A phenylalanine lies at the surface of this target, an anti-sigma factor antagonist from Chlamydiota, in a greasy patch it shares with nearby methionines. Basic residues border the patch on one side and acidic residues on another. The binder is a 74-residue minibinder with two helices. All structures here are computed, so every effect on binding is a prediction rather than a measurement.

Target sequence: MGVGLRIELEEVEQRVILRIDGRIDAASAPILDRKINSLIDEQHTHLILDFTRTDYLSSAGMRVLLSAIKKLKPQKGGVVLFGASEEVLEVIRMAGFDKIFRIYSSEKEALQHQSPSK

Starting binder: NEEELLEEISEEIEDALIDHVDEIIDEFYEIRRRAKENGEDDEAVRLRAMELYEENRGKKEELIEMWLEANEKQ

Predicted structure:
Amino acid sequence: MGVGLRIELEEVEQRVILRIDGRIDAASAPILDRKINSLIDEQHTHLILDFTRTDYLSSAGMRVLLSAIKKLKPQKGGVVLFGASEEVLEVIRMAGFDKIFRIYSSEKEALQHQSPSK
Amino acid sequence: NEEELLEEISEEIEDALIDHVDEIIDEFYEIRRRAKENGEDDEAVRLRAMELYEENRGKKEELIEMWLEANEKQ
Repeated sequence: MGVGLRIELEEVEQRVILRIDGRIDAASAPILDRKINSLIDEQHTHLILDFTRTDYLSSAGMRVLLSAIKKLKPQKGGVVLFGASEEVLEVIRMAGFDKIFRIYSSEKEALQHQSPSK
Repeated sequence: NEEELLEEISEEIEDALIDHVDEIIDEFYEIRRRAKENGEDDEAVRLRAMELYEENRGKKEELIEMWLEANEKQ
């Protein structure tokens, strides 16, 4: 593996969670992008991203998130993140994307703010 | 058609925003890297990061508002 990103899908309480492990940088961002678009194509309009094991978020990764939000807005959907480290949160705030990204501290909170898949 | 034009405008705003943010993020990670090398505490890093944030606040906020407007009202 030349890329340090793994993404696993898990259903919790009828929500689909993308469990992200590793760095989201220019090399790995396409992996996340492809997974998200696959879910959107399968009519998942409410996505939850688990950042608990994400230790780096680049501008390329942020672009993937913006694109997903843009694609889901007309469908009344959205993207929710949870569990981001303080360093990743600082990066998001530095970019000003705390105004755009819906971010929660825990999985429980994220589940309360996203509609079930079904 | 209008849908194609709106998408092009959204992409141009997004490109400009991502280009600007890329510069900020690179600087931020460099600040943290140097702090680690110099044994600086978290407060010193926070203060330098705050300066970086304030230096870029105007343009960043402008681009973010443009992006939000282009995409929230669709």

The phenylalanine is target F97, and its patch includes M62, L66, V91, M94, A95 and I100. Target R63 and K70 form the basic edge, and E87 and E90 the acidic one. Substitutions are always in the binder. Each variant is made from, and compared with, the best design so far, called the reference.

## Variant 1: K60R/W67F

K60R/W67F leaves predicted binding essentially unchanged. In helix 2, K60 hydrogen-bonds to the backbone of target M94; arginine loses that bond but still lies against A95 and G96. The smaller ring at 67 keeps target L66 and I100 and adds K70. Gains and losses may cancel, and the starting design remains the reference.

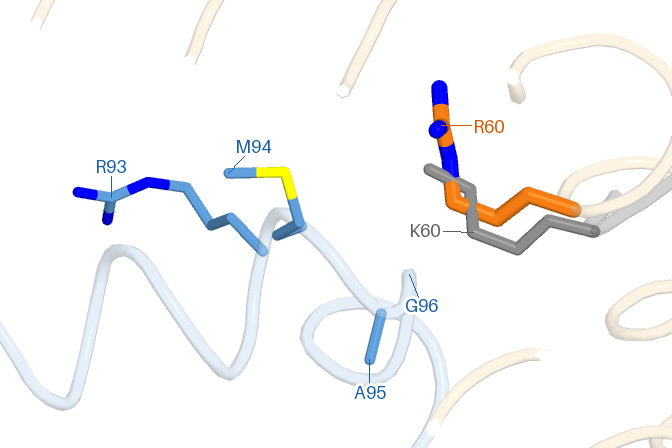
K60R near target M94, A95 and G96, with the old side chain gray, the new one orange and target residues blue. Dashes in these pictures mark polar contacts in a single prediction; a bond that most other predictions lack is treated as absent in the text.

## Variant 2: Y29F/L52I

With Y29F/L52I, predicted binding is weaker. Y29, in helix 1, donates a hydrogen bond to the backbone of target L57 and rests on Y56, E87 and V91. Without the hydroxyl, the ring keeps only Y56, suggesting that the bond holds it in place. I52 also pulls away from target M94, so either substitution could contribute.

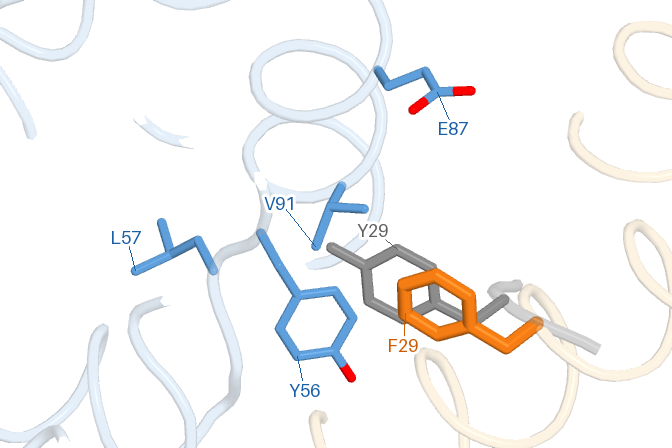
Y29F beside target Y56, L57, E87 and V91.

## Variant 3: L17Q/F28V

L17Q/F28V makes the modelled interface deteriorate sharply, leaving no reliable placement of the binder. In the reference, L17 covers target F97, while F28 covers E90, V91 and M94. A polar amide and a much smaller side chain probably strip hydrophobic cover from both regions at once.

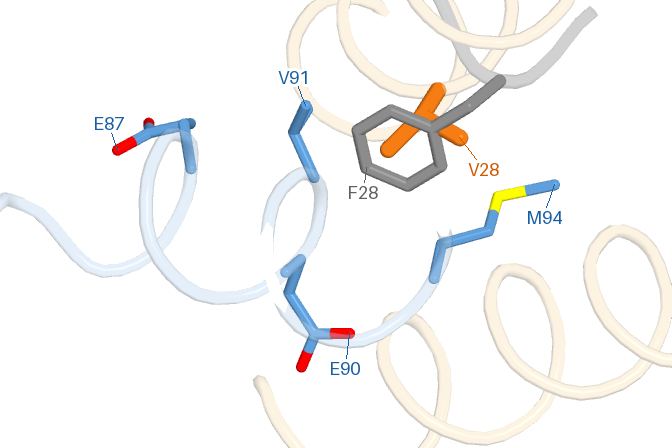
F28V with target E87, E90, V91 and M94.

## Variant 4: D22Y

Predicted binding is weaker with D22Y alone. The helix 1 aspartate accepts a hydrogen bond from target S59, whereas tyrosine merely leans on the serine. A short polar partner seems to suit this hydroxyl better than a large ring.

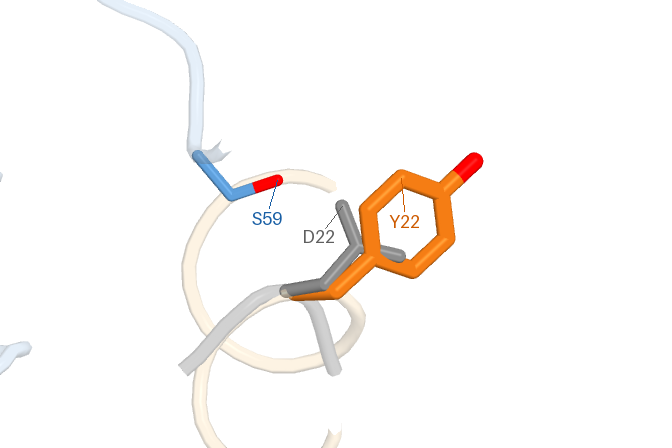
D22Y next to target S59.

## Variant 5: E11D/V21K

For E11D/V21K, predicted binding is much weaker, and the binder's position becomes uncertain. In the reference, E11 pairs with target K70 and V21 sits on A95 and F97. Burying a lysine's charge in that nonpolar patch is the likelier problem, although the shorter acid is not tested separately.

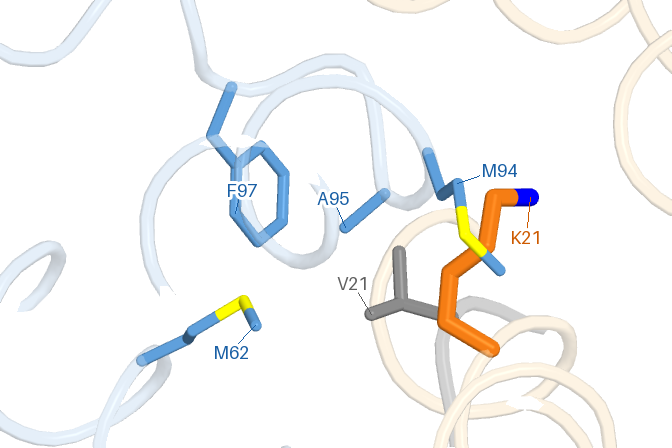
V21K among target M62, M94, A95 and F97.

## Variant 6: V21F/E65W

The modelled interface deteriorates with V21F/E65W. F21 keeps target A95 and F97 and reaches M62, while position 65 makes no lasting target contact before or after. Elsewhere, binder E14 loses its salt bridge to target R63, and binder N71 leaves K70. The larger ring may nudge the helices out of position.

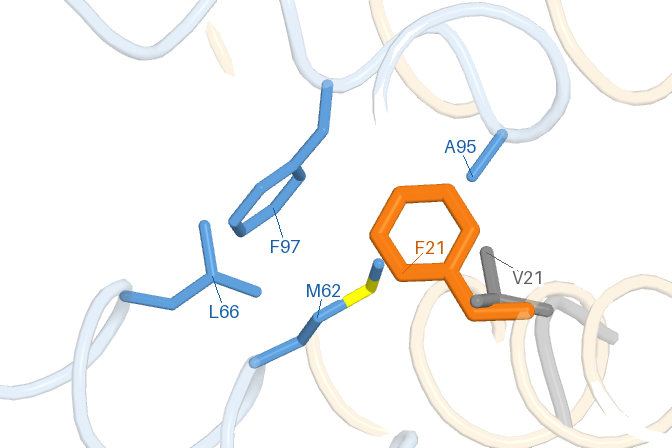
V21F with target M62, L66, A95 and F97.

## Variant 7: L17Q/I18M

L17Q/I18M gives far weaker predicted binding, with no dependable model of the complex. Both original side chains touch target F97, and I18 also lies along R63. Glutamine at 17 has now appeared in two such collapses, suggesting that F97 needs a less polar neighbour, though both variants carry another substitution.

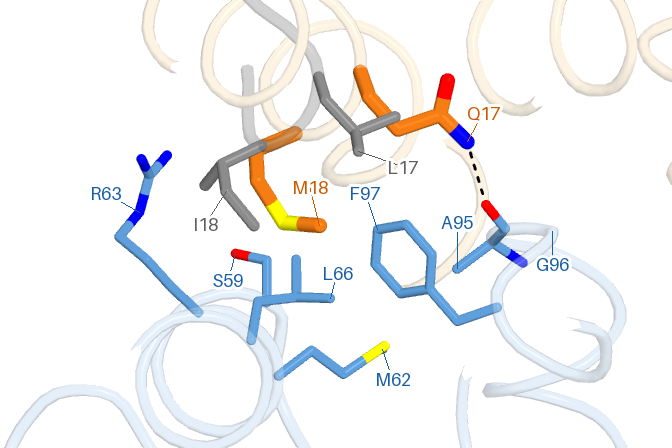
L17Q/I18M near target M62, R63, L66 and F97.

## Variant 8: Y53F/K60R

With Y53F/K60R, predicted binding is stronger. Losing its hydroxyl, the helix 2 ring at 53 extends from target M94 onto A95. R60 hydrogen-bonds to the backbones of both residues, a job suited to arginine's several donors, and binder M50 now meets M94. K60R brought no net gain in variant 1, so it may depend on its partner. Both substitutions enter the reference.

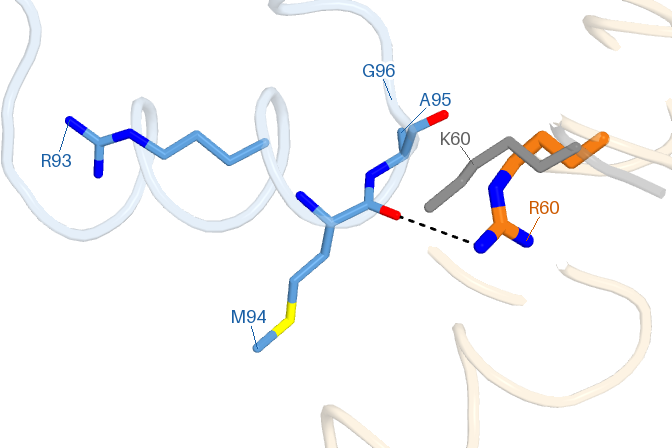
K60R beside target R93, M94, A95 and G96.

## Variant 9: L17Y/Y29W

L17Y/Y29W holds predicted binding about level. Y17 keeps target F97, adds L66 and hydrogen-bonds to the A95 backbone. W29 preserves the bond to target L57, as its ring NH allows, and adds V88. However, binder I18 loses F97 and R60 loses its bond to A95, perhaps offsetting these gains. Neither substitution is kept.

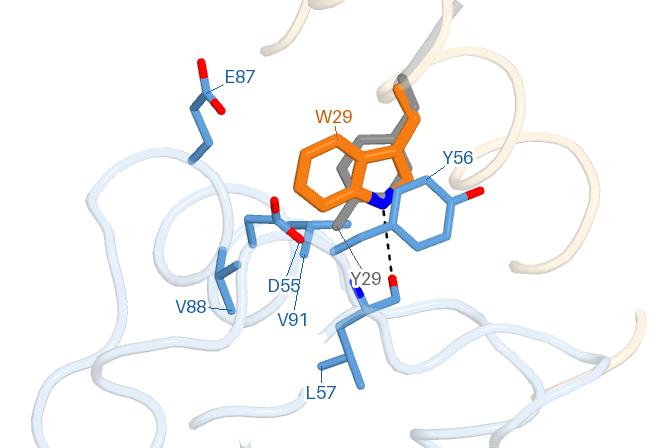
Y29W with target Y56, L57, E87, V88 and V91.

## Variant 10: L17F/E61R

Predicted binding weakens with L17F/E61R. F17 still touches target F97, but neighbouring binder I18 slips off M62 and L66. In helix 2, R61 puts a positive charge near target K99, where there had been an acid. Crowding, repulsion or both could be responsible.

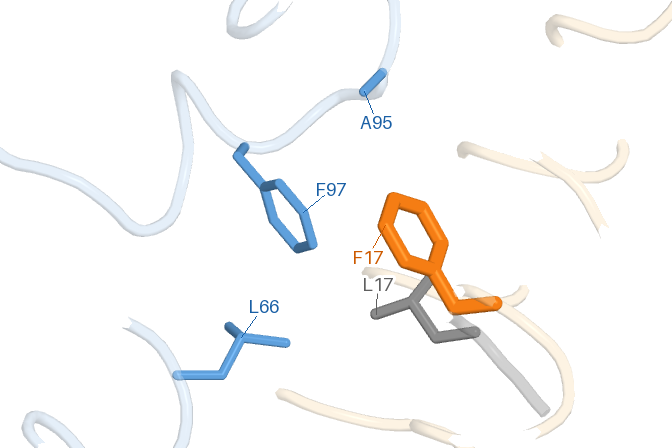
L17F near target L66, A95 and F97.

## Variant 11: W67F/N71V

The modelled interface improves with W67F/N71V, near the end of helix 2. F67 keeps target L66 and I100 while trading I69 for K70. V71 reaches target K73 as well as K70, and nonpolar side chains plausibly suit the long hydrocarbon stems of these lysines. W67F was part of neutral variant 1, which hints at a role for valine without isolating it. The pair joins the reference.

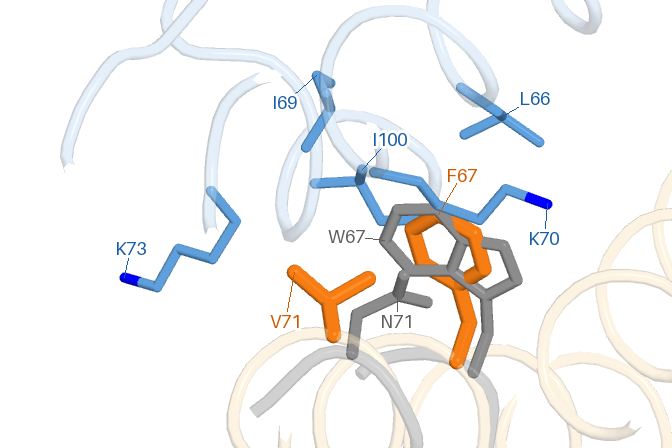
W67F/N71V against target L66, I69, K70, K73 and I100.

## Variant 12: E14W/I18D

Under E14W/I18D, the modelled interface deteriorates severely. E14 had bridged target R63 and K70, and I18 had covered M62, R63, L66 and F97. In the shifted complex, W14 occupies that surface and D18 has no lasting contact. The pair puts charge where the target is greasy and removes it where the target is basic, a likely double penalty.

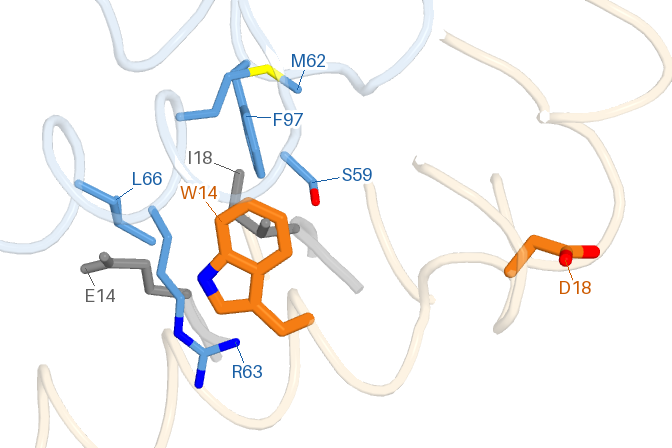
E14W/I18D with target M62, R63, L66 and F97, the old binder laid onto the new pose.

## Variant 13: E11D/I18L

E11D/I18L yields weaker predicted binding. D11 forms a salt bridge with target K70, which E11 only grazes in the reference, and L18 touches the same residues as isoleucine. These contacts do not explain the decline.

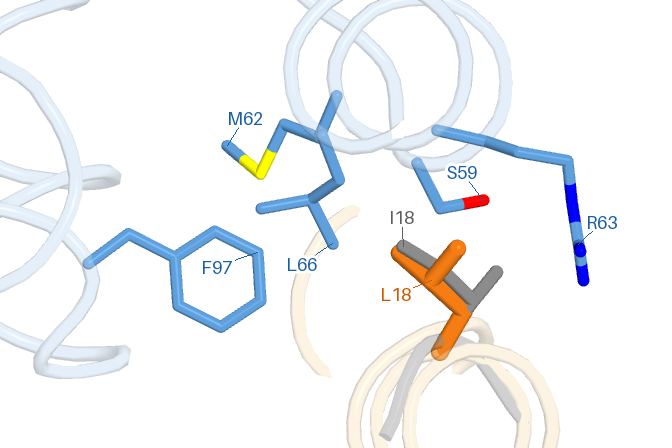
I18L among target S59, M62, R63, L66 and F97.

## Variant 14: E72D

E72D makes no appreciable difference to predicted binding. Either acid at the end of helix 2 pairs with target K73, so side-chain length seems unimportant here. The reference keeps glutamate.

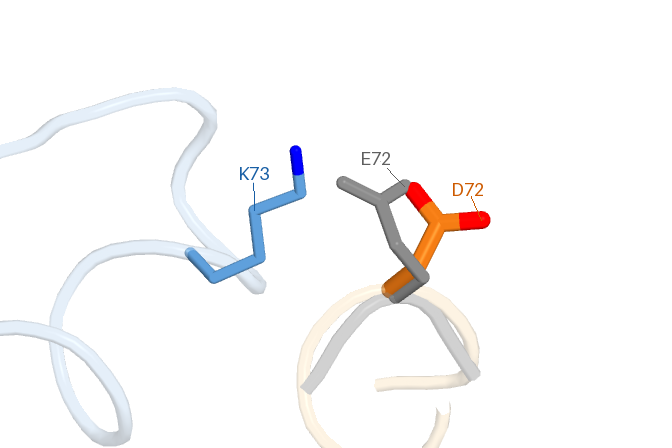
E72D opposite target K73.

## Variant 15: F28H/R60S

With F28H/R60S, the modelled interface deteriorates. H28 gains a hydrogen bond to target E90 and contact with M94, but leaves E87. Serine is too short to keep arginine's bond to the target A95 backbone, and binder F53 also loses A95. Those losses may outweigh whatever histidine offers.

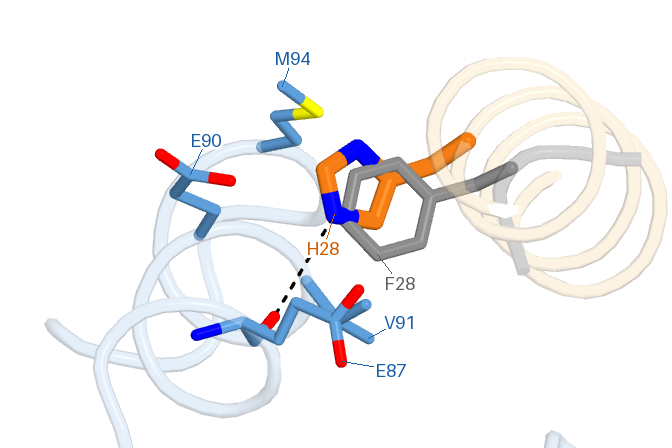
F28H with target E87, E90, V91 and M94.

## Variant 16: F28Y

F28Y by itself makes predicted binding stronger. The ring stays on target E90 and V91, and its new hydroxyl hydrogen-bonds to E90 and the E87 backbone. Tyrosine appears well matched to this boundary between nonpolar and acidic surface, and it is carried into the reference.

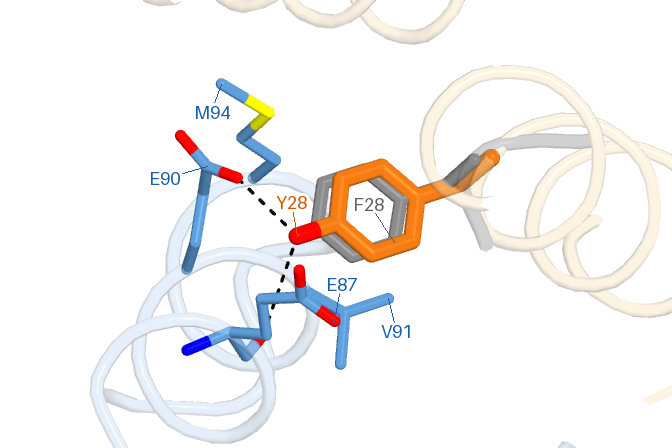
F28Y beside target E87, E90, V91 and M94.

## Variant 17: E14I/H20W

Predicted binding is weaker for E14I/H20W. I14 lies against target R63, L66 and K70 but cannot form glutamate's salt bridges, and binder I18 and V21 both lose F97. Position 20 has no persistent target contact in either form, so the missing charge is the more direct explanation.

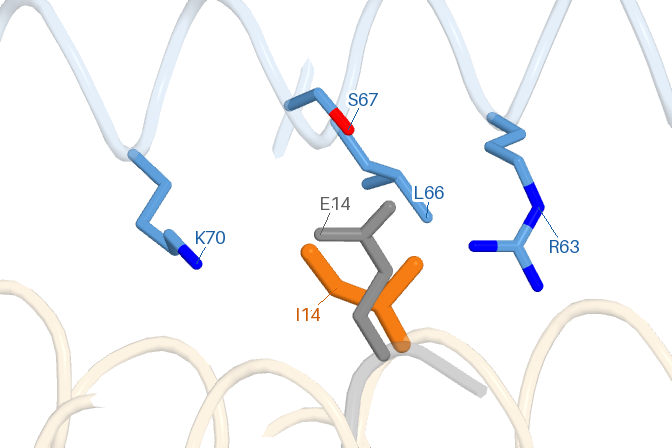
E14I near target R63, L66, S67 and K70.

## Variant 18: E14W/Q74I

E14W/Q74I causes the modelled interface to deteriorate greatly. W14 touches target L66 and K70, but the E14 salt bridges vanish, as does the one from binder D15 to target R63. Terminal residue 74 only brushes the target either way. Every replacement of E14 has accompanied a decline, suggesting that the basic edge favors an acid.

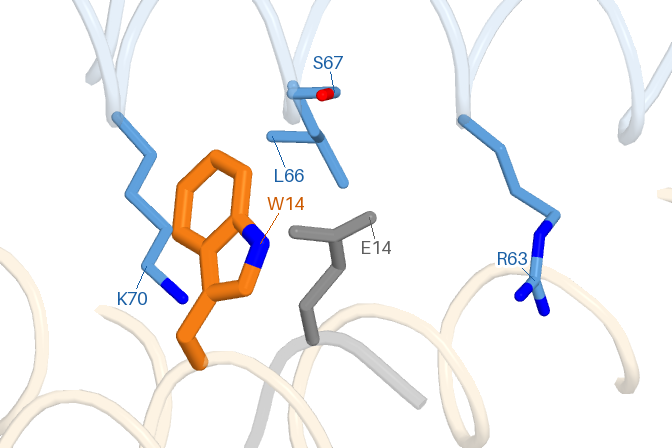
E14W with target R63, L66, S67 and K70.

## Variant 19: K36L/M50L

The modelled interface is about as good with K36L/M50L. L36 gives up a salt bridge to target E87, and L50 makes only glancing contact with M94. Both interactions appear dispensable, and the reference stays.

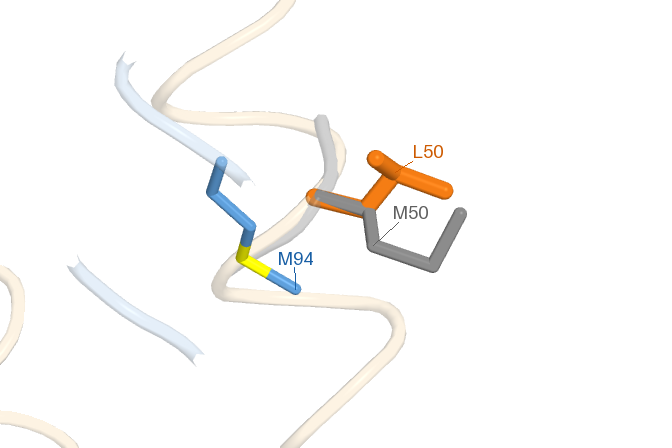
M50L next to target M94.

## The overall best design

Variant 16 is the best design, carrying F28Y/Y53F/K60R/W67F/N71V. Its interface is confidently modelled, and its predicted binding is much stronger than that of the start.

Final binder: NEEELLEEISEEIEDALIDHVDEIIDEYYEIRRRAKENGEDDEAVRLRAMELFEENRGKREELIEMFLEAVEKQ

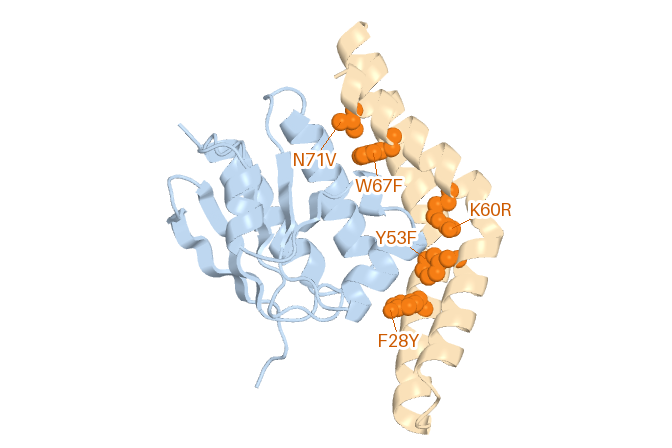
The final complex, with the target pale blue, the binder pale orange and side chains that differ from the start as orange spheres.

## What this target wants

The predictions favor a hydrophobic centre, with binder L17, I18, V21, I25 and I64 covering the patch around target F97 and M62. F53 lies on target M94 and A95, while R60 bonds to their backbones. F67 and V71 extend the nonpolar contact across target I100 and the stems of K70 and K73.

Around that centre, the models favor matched polar groups: an acid at binder 14 for target R63 and K70, aspartate at 22 for S59, tyrosine at 28 for E87 and E90, and an aromatic hydrogen-bond donor at 29 for the L57 backbone. Binder positions 36, 50 and 72 look more forgiving.

Judging largely from paired substitutions, the predictions disfavor charge at binder 18 or 21, glutamine at 17, a large ring at 21 or 22, small side chains at 28 or 60, and a hydrophobic residue in place of E14.